Target, the bacterial phosphohistidine phosphatase SixA: MNIYLIRHGKAEPVFPGKKDDERNLTKEGSLIVEASANNWKEFVQDFDHIFTSPFIRAKQTARIISNVFHFQGNIVEDSVLAPGSVTRNIIELANAINGNDIAFIGHQPDMSYHISDFISGKEVNLKFSPSSIAKISFENGAASGKGILMFLLPPALIK

Starting binder, a nanobody (VHH): EVQLAESGGGLVEPGGSLRLSCAASGRTFSIFRMGWGRQAPGKQRELVATIYRSGNTFYVDSVKGRFTISRDNAKNTVYLQMNSLKPEDTAVYYCNALAILSPRFIEESWGQGTQVTVSS

In silico complex, binder last:
């Protein structure tokens, strides 16, 4: 089982009167997500499933990734990926599906906590910029401290 | 295909309680997540409570501490206990299920909905 932890792209700042869950990707953020996903094709053939936080910026990120990969499945929104997500809920979701290549799109600092918990069970200092991806491999299903970090890729550079 | 049937909606005063029920049927399936969504007039449907096959639960902040989701796997039934109801909880409530159809395909299913009205 391979789990891909993805941070949503660069989003607009907080505005008075606009809810955090309604903040969109910036134009630049959308372009960087697309460029990053195209680079990921060198390392990732396909996703079996794509799960996203219900926050608009995460859904927009998931849609761009889905388009780049020509994903044939349904993008699934799950509130367990909303800000404040905990690794145990991701473990339960991944193991219930038992897919080979599962993408989860979410937020910081949650994604750094999930990476840390999967690979060591303790906090590890990580930089995980918007549009970053981490691949974690498991031999016998997802579990705390049982993952192997296969790669961590920063966002693509756009000139 | 999964069929979902909701019941238990109605009219209730603020501070009151309701219990919603949803039965899943159609065929043997790997339902791994069930939930309750709601849609108020002019708003998008939002999933407010979920429960996994394991019994693990998740709630959005607006219903935490007031709503309790529970599940009977033997009956393929999910329940939503709604306490301390507010006028803001007025909506059509929909049962939701995520099922594995194939190794690469998950189907999301929604029920027909049941009206909940909280009126002062």
């Amino acid at each position: 089982m391979n789990i891909y932890l993805i941070r949503h792209g660069k989003a607009e700042p907080v505005f008075p009167g606009k809810k955090d869950d309604e903040r969109n990707l910036t134009k630049e953020g959308s372009l960087i997500v697309e460029a990053s996903a195209n680079n990921w094709k060198e390392f990732v053939q396909d996703f079996d499933h794509i799960f996203t936080s219900p926050f608009i910026r995460a859904k927009q990120t998931a849609r761009i990734i889905s388009n780049v990969f020509h994903f044939q499945g349904n993008i699934v929104e799950d509130s367990v990926l909303a800000p404040g997500s905990v690794t145990r809920n991701i473990i339960e979701l991944a193991n219930a599906i038992n897919g080979n290549d599962i993408a989860f799109i979410g937020h910081q600092p949650d994604m750094s906590y999930h990476i840390s918990d999967f690979i060591s069970g303790k906090e590890v200092n990580l930089k995980f910029s918007p549009s970053s991806i981490a691949k974690i491999s498991f031999e016998n299903g997802a579990a705390s401290g049982k993952g192997i970090l296969m790669f961590l890729l920063p966002p693509a550079l756009i000139k | 295909e999964v069929q979902l049937a909701e019941s238990g909606g109605g009219l209730v005063e603020p501070g009151g309680s309701l219990r919603l029920s949803c039965a899943a049927s159609g065929r043997t399936f790997s339902i791994f997540r069930m939930g309750w969504g709601r849609q108020a007039p002019g708003k998008q449907r939002e999933l407010v409570a979920t429960i996994y096959r394991s019994g693990n639960t998740f709630y959005v902040d607006s219903v935490k501490g007031r709503f309790t989701i529970s599940r009977d796997n033997a009956k393929n039934t999910v329940y939503l206990q709604m306490n301390s109801l507010k006028p803001e909880d007025t909506a059509v409530y929909y049962c939701n299920a995520l099922a594995i159809l194939s190794p690469r395909f998950i189907e999301e299913s929604w029920g027909q909905g049941t009206q909940v009205t909280v009126s002062s």

The site on SixA combines a helical surface, including Glu92, Leu93, Ala96 and Ile97, with strand residues His49 and Phe51 and loops carrying Asp48, Asn74, Val76 and Asp78. The nanobody meets it with all three binding loops, CDR1, CDR2 and CDR3. Residues are numbered sequentially along each chain, without an antibody numbering scheme.

Every structure and binding outcome here comes from computation, not experiment. Each step tests swaps on the working design, the best so far.

## Step 1: Positions 104 and 106

In the nanobody's CDR3, Arg104 goes to Lys and Ile106 to Val. The arginine forms a salt bridge with SixA's Asp48, and the isoleucine lies against the target's His49, Phe51 and Ile97.

The pair is predicted to impair binding and is dropped. No reliable bound structure emerges. Both side chains get shorter, so lost reach is a possible cause.

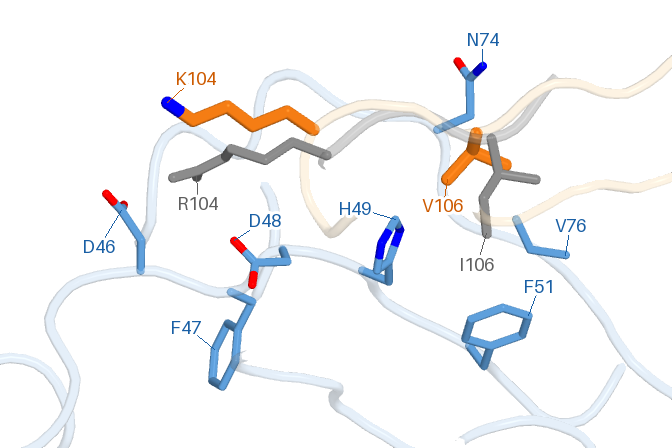
Arg104 to Lys and Ile106 to Val, overlaid on the earlier pose near SixA's Asp48, His49 and Phe51, with old side chains gray, new ones orange and target residues blue. These views use one predicted model apiece and draw its polar contacts as dashes; some don't hold up in repeat predictions, and the text doesn't count them.

## Step 2: Position 58

Phe58, a CDR2 residue resting on the target's Ser79 and Val80, changes to His.

This variant is expected to be a weaker binder, and Phe58 stays. Its placement is uncertain, but a smaller, more polar ring may cover Val80 less well in this setting.

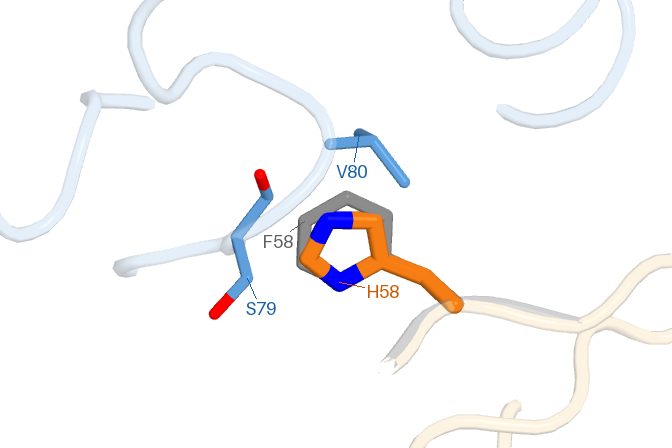
Phe58 to His, overlaid on the earlier pose beside SixA's Ser79 and Val80.

## Step 3: Position 33

The swap is Arg33 to Tyr in CDR1. The arginine forms a salt bridge with SixA's Asp78 and a hydrogen bond to the backbone of Glu77.

Tyrosine is predicted to destabilize the complex, so arginine remains. The model finds no convincing arrangement, plausibly because a neutral ring cannot replace the charge pairing with Asp78.

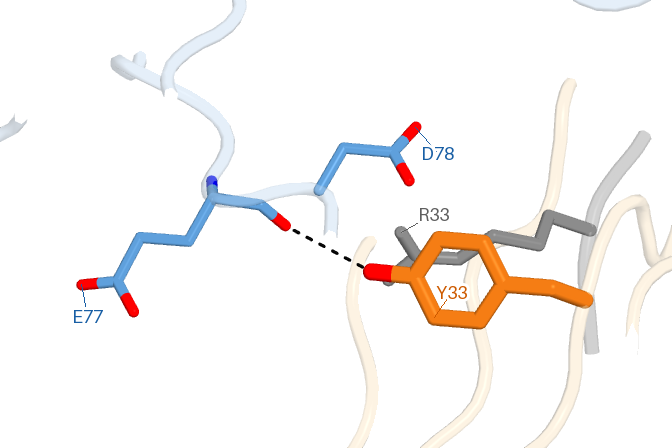
Arg33 to Tyr, with SixA's Glu77 and Asp78.

## Step 4: Positions 103 and 104

CDR3 takes Pro103 to Thr and Arg104 to Tyr. The proline's backbone hydrogen-bonds to the target's His49, while the arginine pairs with Asp48.

Together they are predicted to impair binding, and neither is kept. With no dependable structure to inspect, losing proline's rigidity and adding a bulky ring both remain possible explanations.

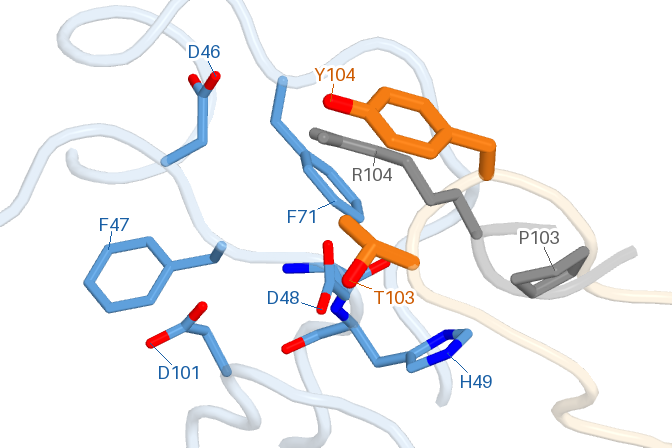
Pro103 to Thr and Arg104 to Tyr, overlaid on the earlier pose near SixA's Asp48, His49 and Phe71.

## Step 5: Positions 56, 104 and 106

Asn56 to Asp in CDR2 joins Arg104 to Lys and Ile106 to Val. The asparagine hydrogen-bonds to SixA's Arg88 and Glu92, while the CDR3 pair holds Asp48 and the patch around Phe51.

A weaker binder is expected, and the working design stands. The binding mode is unresolved. Aspartate could repel Glu92, but the other two swaps already fare poorly without it.

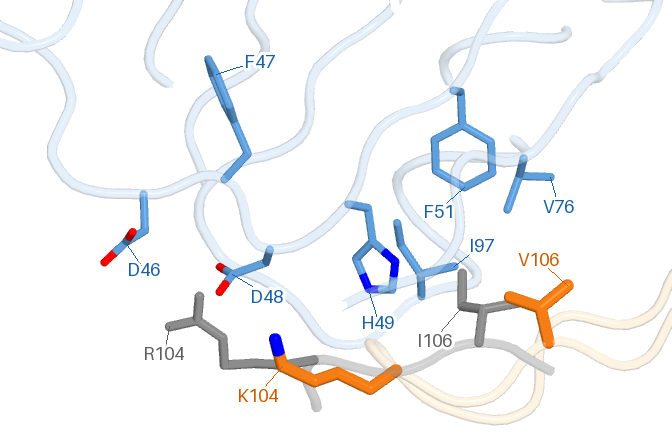
Arg104 to Lys and Ile106 to Val, near SixA's Asp48, His49, Phe51 and Ile97.

## Step 6: Position 106

Ile106 to Val now comes alone, at the binder's contact with the target's His49, Phe51 and Ile97.

The swap is predicted to destabilize the complex and is rejected. Although the variant cannot be placed reliably, valine is one carbon smaller and probably fills this largely hydrophobic patch less well.

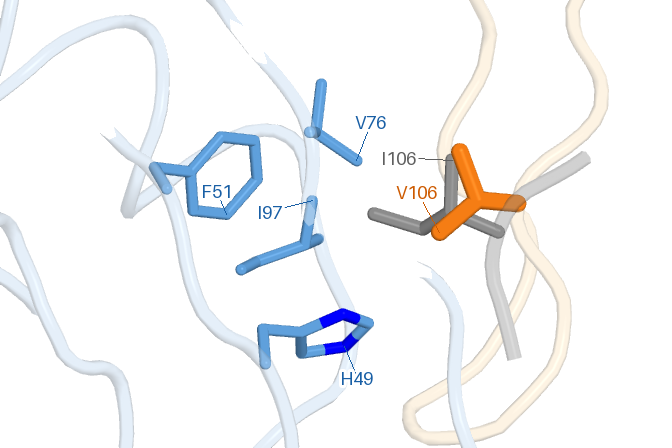
Ile106 to Val, with SixA's His49, Phe51, Val76 and Ile97.

## Step 7: Position 108

Glu108, a CDR3 residue with no lasting contact to SixA, changes to Val.

Valine is predicted to impair binding, so Glu108 stays. No trustworthy complex results, and the contacts offer no explanation.

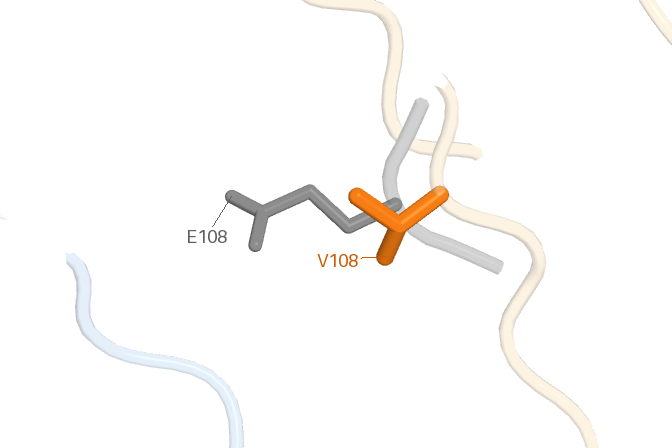
Glu108 to Val, overlaid on the earlier pose, with no target residue near enough to draw.

## Step 8: Positions 29, 32 and 58

Phe29 to Ser and Phe32 to Tyr in CDR1 accompany Phe58 to His. Phe29 has no regular partner on SixA, Phe32 lies on Leu93 and Ala96, and Phe58 covers Ser79 and Val80.

The trio is predicted to improve binding and becomes the working design.

Tyr32 sits on the target's Ala96 and Ile97, His58 hydrogen-bonds to Asn89, and Ser29 stays off the interface. The binder's Tyr52 trades Asp78 and Val80 for Ala96, and Arg104 gains a backbone hydrogen bond with Asn74. The nanobody seems to settle differently, which may explain why His58 is acceptable here after step 2. No single swap can be credited.

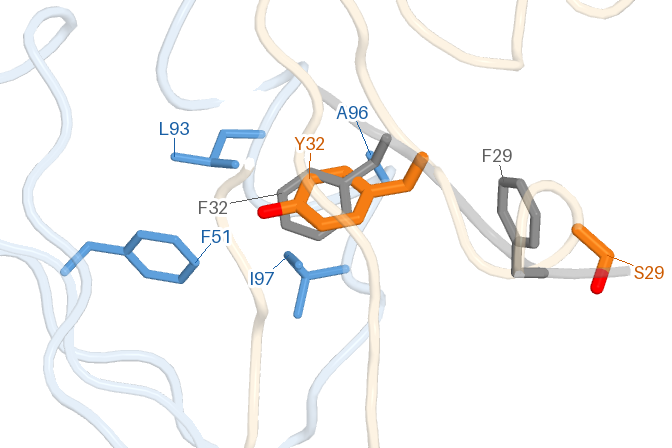
Phe29 to Ser and Phe32 to Tyr, with SixA's Phe51, Leu93, Ala96 and Ile97.

## Step 9: Positions 32 and 52

Tyr32 goes to Glu and, in CDR2, Tyr52 to Gln. Between them, these rings cover SixA's Glu92, Leu93, Ala96 and Ile97.

The result is expected to be a much weaker binder and is discarded. Its position on the target is unclear. Flexible polar side chains are probably poor substitutes for rings on this mostly hydrophobic surface.

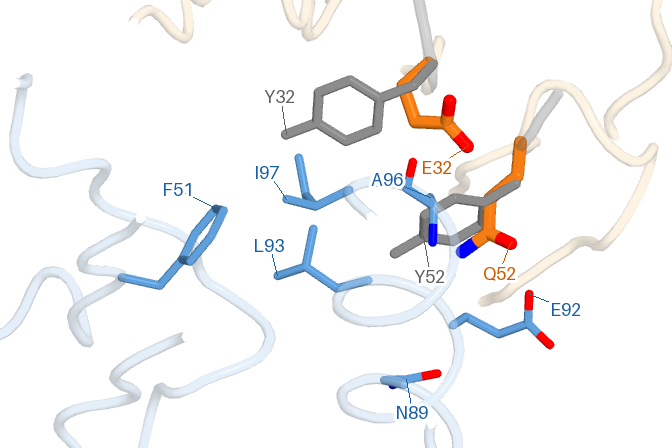
Tyr32 to Glu and Tyr52 to Gln, overlaid on the earlier pose near SixA's Glu92, Leu93, Ala96 and Ile97.

## Step 10: Positions 32, 58 and 105

The swaps are Tyr32 to Phe, His58 to Ala and, in CDR3, Phe105 to Asp. The old residues touch the target's Ala96 and Ile97, Asn89, and Gly73 and Asn74, respectively.

Predicted binding is essentially unchanged, and the working design is retained.

Phe32 keeps both contacts, suggesting that the ring matters more than the hydroxyl. Ala58 and Asp105 only graze SixA, and Arg104 loses its backbone bond to Asn74. Positions 58 and 105 appear tolerant, though opposing effects could cancel.

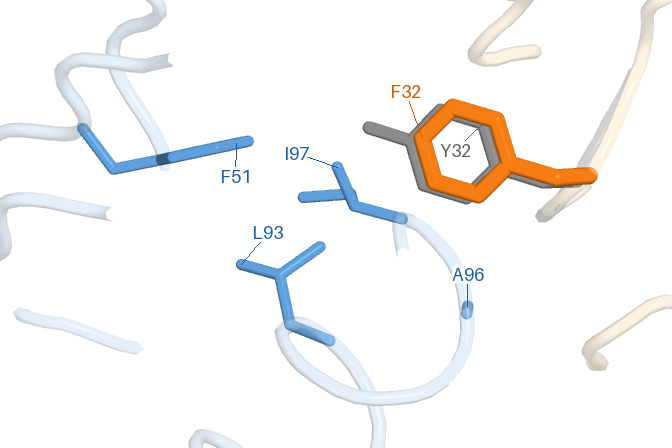
Tyr32 to Phe, with SixA's Phe51, Leu93, Ala96 and Ile97.

## Step 11: Positions 52, 104 and 106

Tyr52 to Thr comes with Arg104 to Asn and Ile106 to Val. Tyr52 lies along SixA's Glu92, Leu93 and Ala96. Arg104 now pairs with Asp46 and touches Asp48, Ile106 meets His49, Phe51, Val76 and Ile97, and both backbones bond to Asn74.

The combination is predicted to destabilize the complex severely and is set aside. No credible docked structure appears. Shrinking three contact residues at once probably removes too much packing.

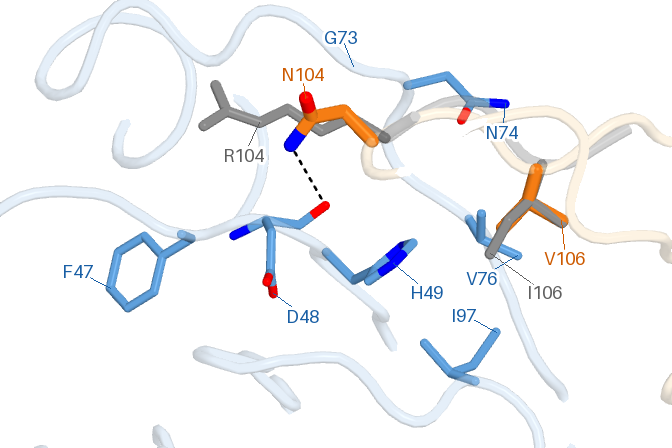
Arg104 to Asn and Ile106 to Val, near SixA's Asp48, His49, Asn74 and Val76.

## Step 12: Positions 98 and 105

Within CDR3, Leu98 goes to Tyr and Phe105 to Lys. Leu98 currently has no consistent target contact, while Phe105 rests on SixA's Gly73 and Asn74.

These swaps are predicted to impair binding and are not kept.

Tyr98 reaches the target's Val76 and hydrogen-bonds to the Glu77 backbone, while Lys105 just brushes Asn74. Since step 10 tolerates losing Phe105, the cost may lie in lysine's charge or in fitting the tyrosine. Added contacts alone do not ensure a gain.

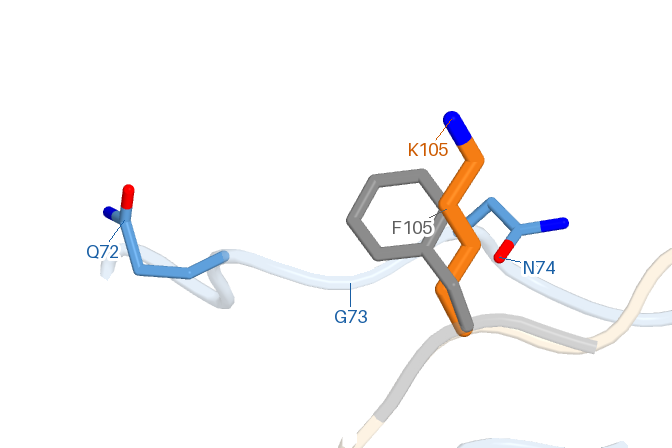
Phe105 to Lys, with SixA's Gln72, Gly73 and Asn74.

## Step 13: Positions 56 and 104

Asn56 to Gly is paired with Arg104 to Lys. The asparagine hydrogen-bonds to the target's Glu92, and the arginine engages Asp46, Asp48 and Asn74.

This variant is expected to be a stronger binder, and both swaps carry forward.

Lys104 preserves the arginine's contacts and adds SixA's Phe71. Gly56 scarcely reaches Glu92, but elsewhere in CDR2, Tyr52 regains its hydrogen bond to Asp78 and Arg53 bonds to the Ala96 backbone. Glycine may let the loop seat better, although the two swaps are not separated.

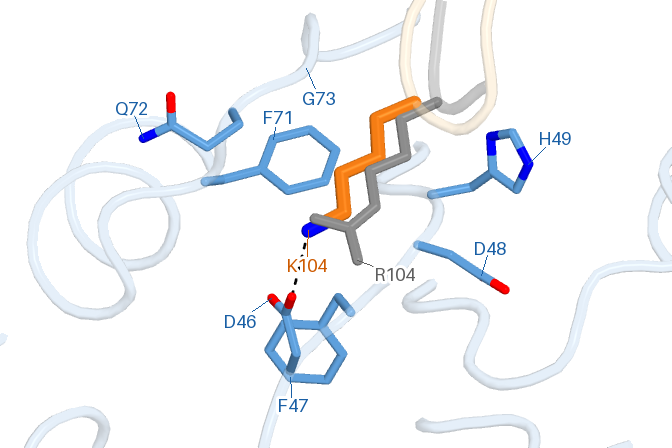
Arg104 to Lys, with SixA's Asp46, Asp48 and Phe71.

## Step 14: Position 104

Lys104 changes to Gly. The lysine has a salt bridge to SixA's Asp46, side contacts with Asp48 and Phe71, and a backbone bond to Asn74.

Glycine is predicted to stabilize the complex and joins the working design.

The salt bridge disappears, but Gly104 makes backbone-to-backbone hydrogen bonds with both Asp48 and Asn74. The binder's Ser54 gains contact with Asn95, while Ile106 leaves His49. Glycine's flexibility and small size probably let the main chain fit more closely, outweighing the charge pair.

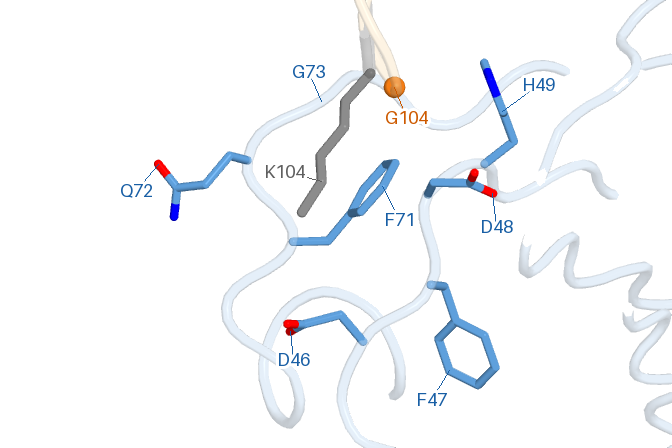
Lys104 to Gly, with SixA's Asp46, Asp48 and Phe71.

## Step 15: Position 56

Gly56, at the fringe of the target's Glu92, changes to Asp.

The swap is predicted to impair binding sharply, so glycine stays.

Asp56 presses against Glu92, bringing two negative charges together. The binder's Arg53 loses its hold on Ala96, and Ser54 loses its hydrogen bond to the Glu92 backbone. Repulsion likely unseats this part of CDR2.

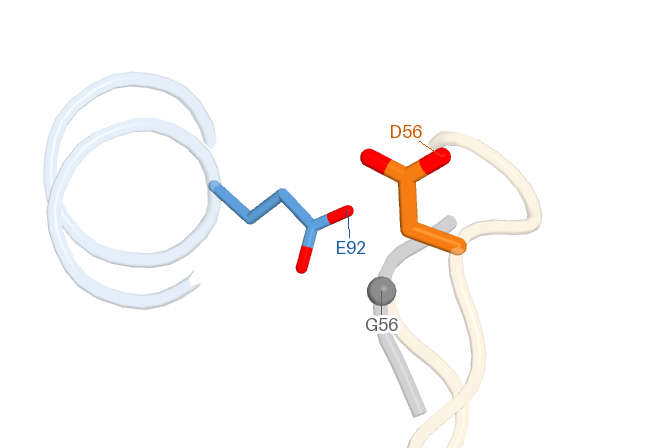
Gly56 to Asp, beside SixA's Glu92.

## Step 16: Position 108

Glu108 to Val is tried on the current working design, where the glutamate still has no persistent partner on SixA.

A far weaker binder is expected, and the swap is dropped.

Val108 makes no steady contact either, yet Arg53 and Ser54 lose their hydrogen bonds to the target's backbone. The effect seems indirect, perhaps through loop shape, and local contacts do not account for it.

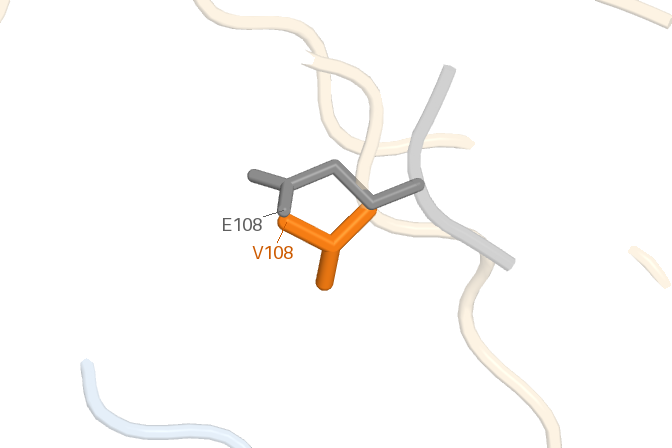
Glu108 to Val, with no target residue within drawing range.

## Step 17: Positions 53, 56 and 106

Arg53 to Lys accompanies Gly56 to Asp and Ile106 to Val. Arg53 bonds to SixA's Ala96 backbone, Gly56 skims Glu92, and Ile106 touches Val76 and bonds through its backbone to Asn74.

The set is predicted to destabilize the complex greatly, leaving the working design in place.

Val106 keeps both contacts, but Lys53 holds none, and Tyr52 and Ser54 lose contacts with the target helix. Asp56 gains a salt bridge to Arg88 while still crowding Glu92. Given step 15, that repulsion could explain much of the loss.

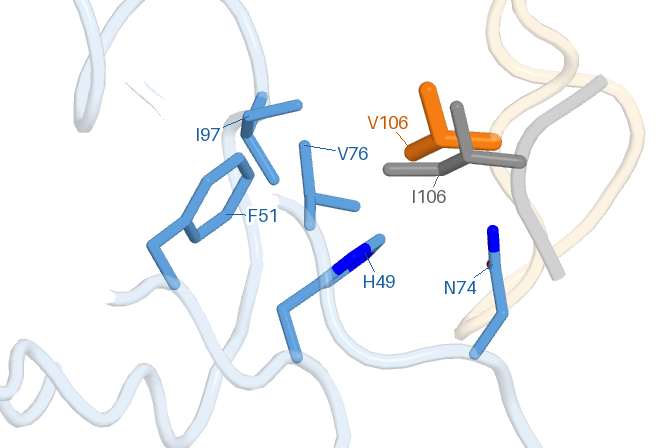
Ile106 to Val, with SixA's His49, Phe51, Asn74 and Val76.

## What SixA wants from a binder

The best design overall comes from step 14: EVQLAESGGGLVEPGGSLRLSCAASGRTSSIYRMGWGRQAPGKQRELVATIYRSGGTHYVDSVKGRFTISRDNAKNTVYLQMNSLKPEDTAVYYCNALAILSPGFIEESWGQGTQVTVSS

It carries Phe29 to Ser, Phe32 to Tyr, Asn56 to Gly, Phe58 to His and Arg104 to Gly. It has a confidently modelled interface and is expected to be a much stronger binder than the start.

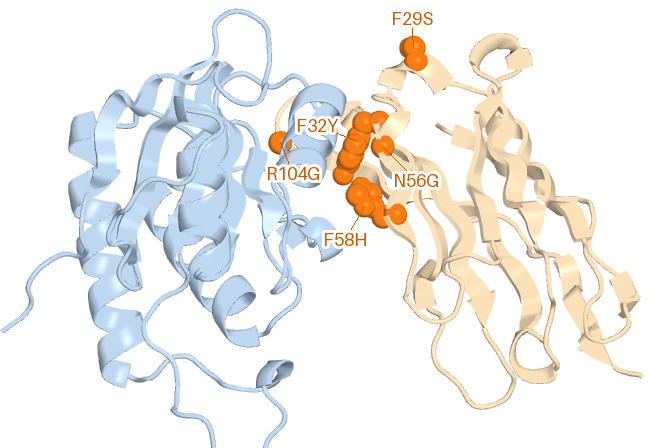
The whole final complex, with SixA pale blue, the nanobody pale orange and side chains that differ from the start as orange spheres.

The predictions favor aromatic rings at binder positions 32 and 52, covering the target's Leu93, Ala96 and Ile97, although these positions were only changed alongside others. They favor Arg33 opposite Asp78, with Arg53 and Ser54 hydrogen-bonding to the helix backbone at Ala96 and Glu92.

Small residues matter too. The predictions favor glycine at 56, beside Glu92, and at 104, where the main chain pairs with Asp48 and Asn74. Isoleucine is the safer choice at 106, near Val76, while 58 and 105 seem more adaptable, depending on context.

The computed results argue against a negative charge at 56, stripping the rings from 32 and 52, and replacing Glu108 with valine, even though that residue makes no steady contact with SixA.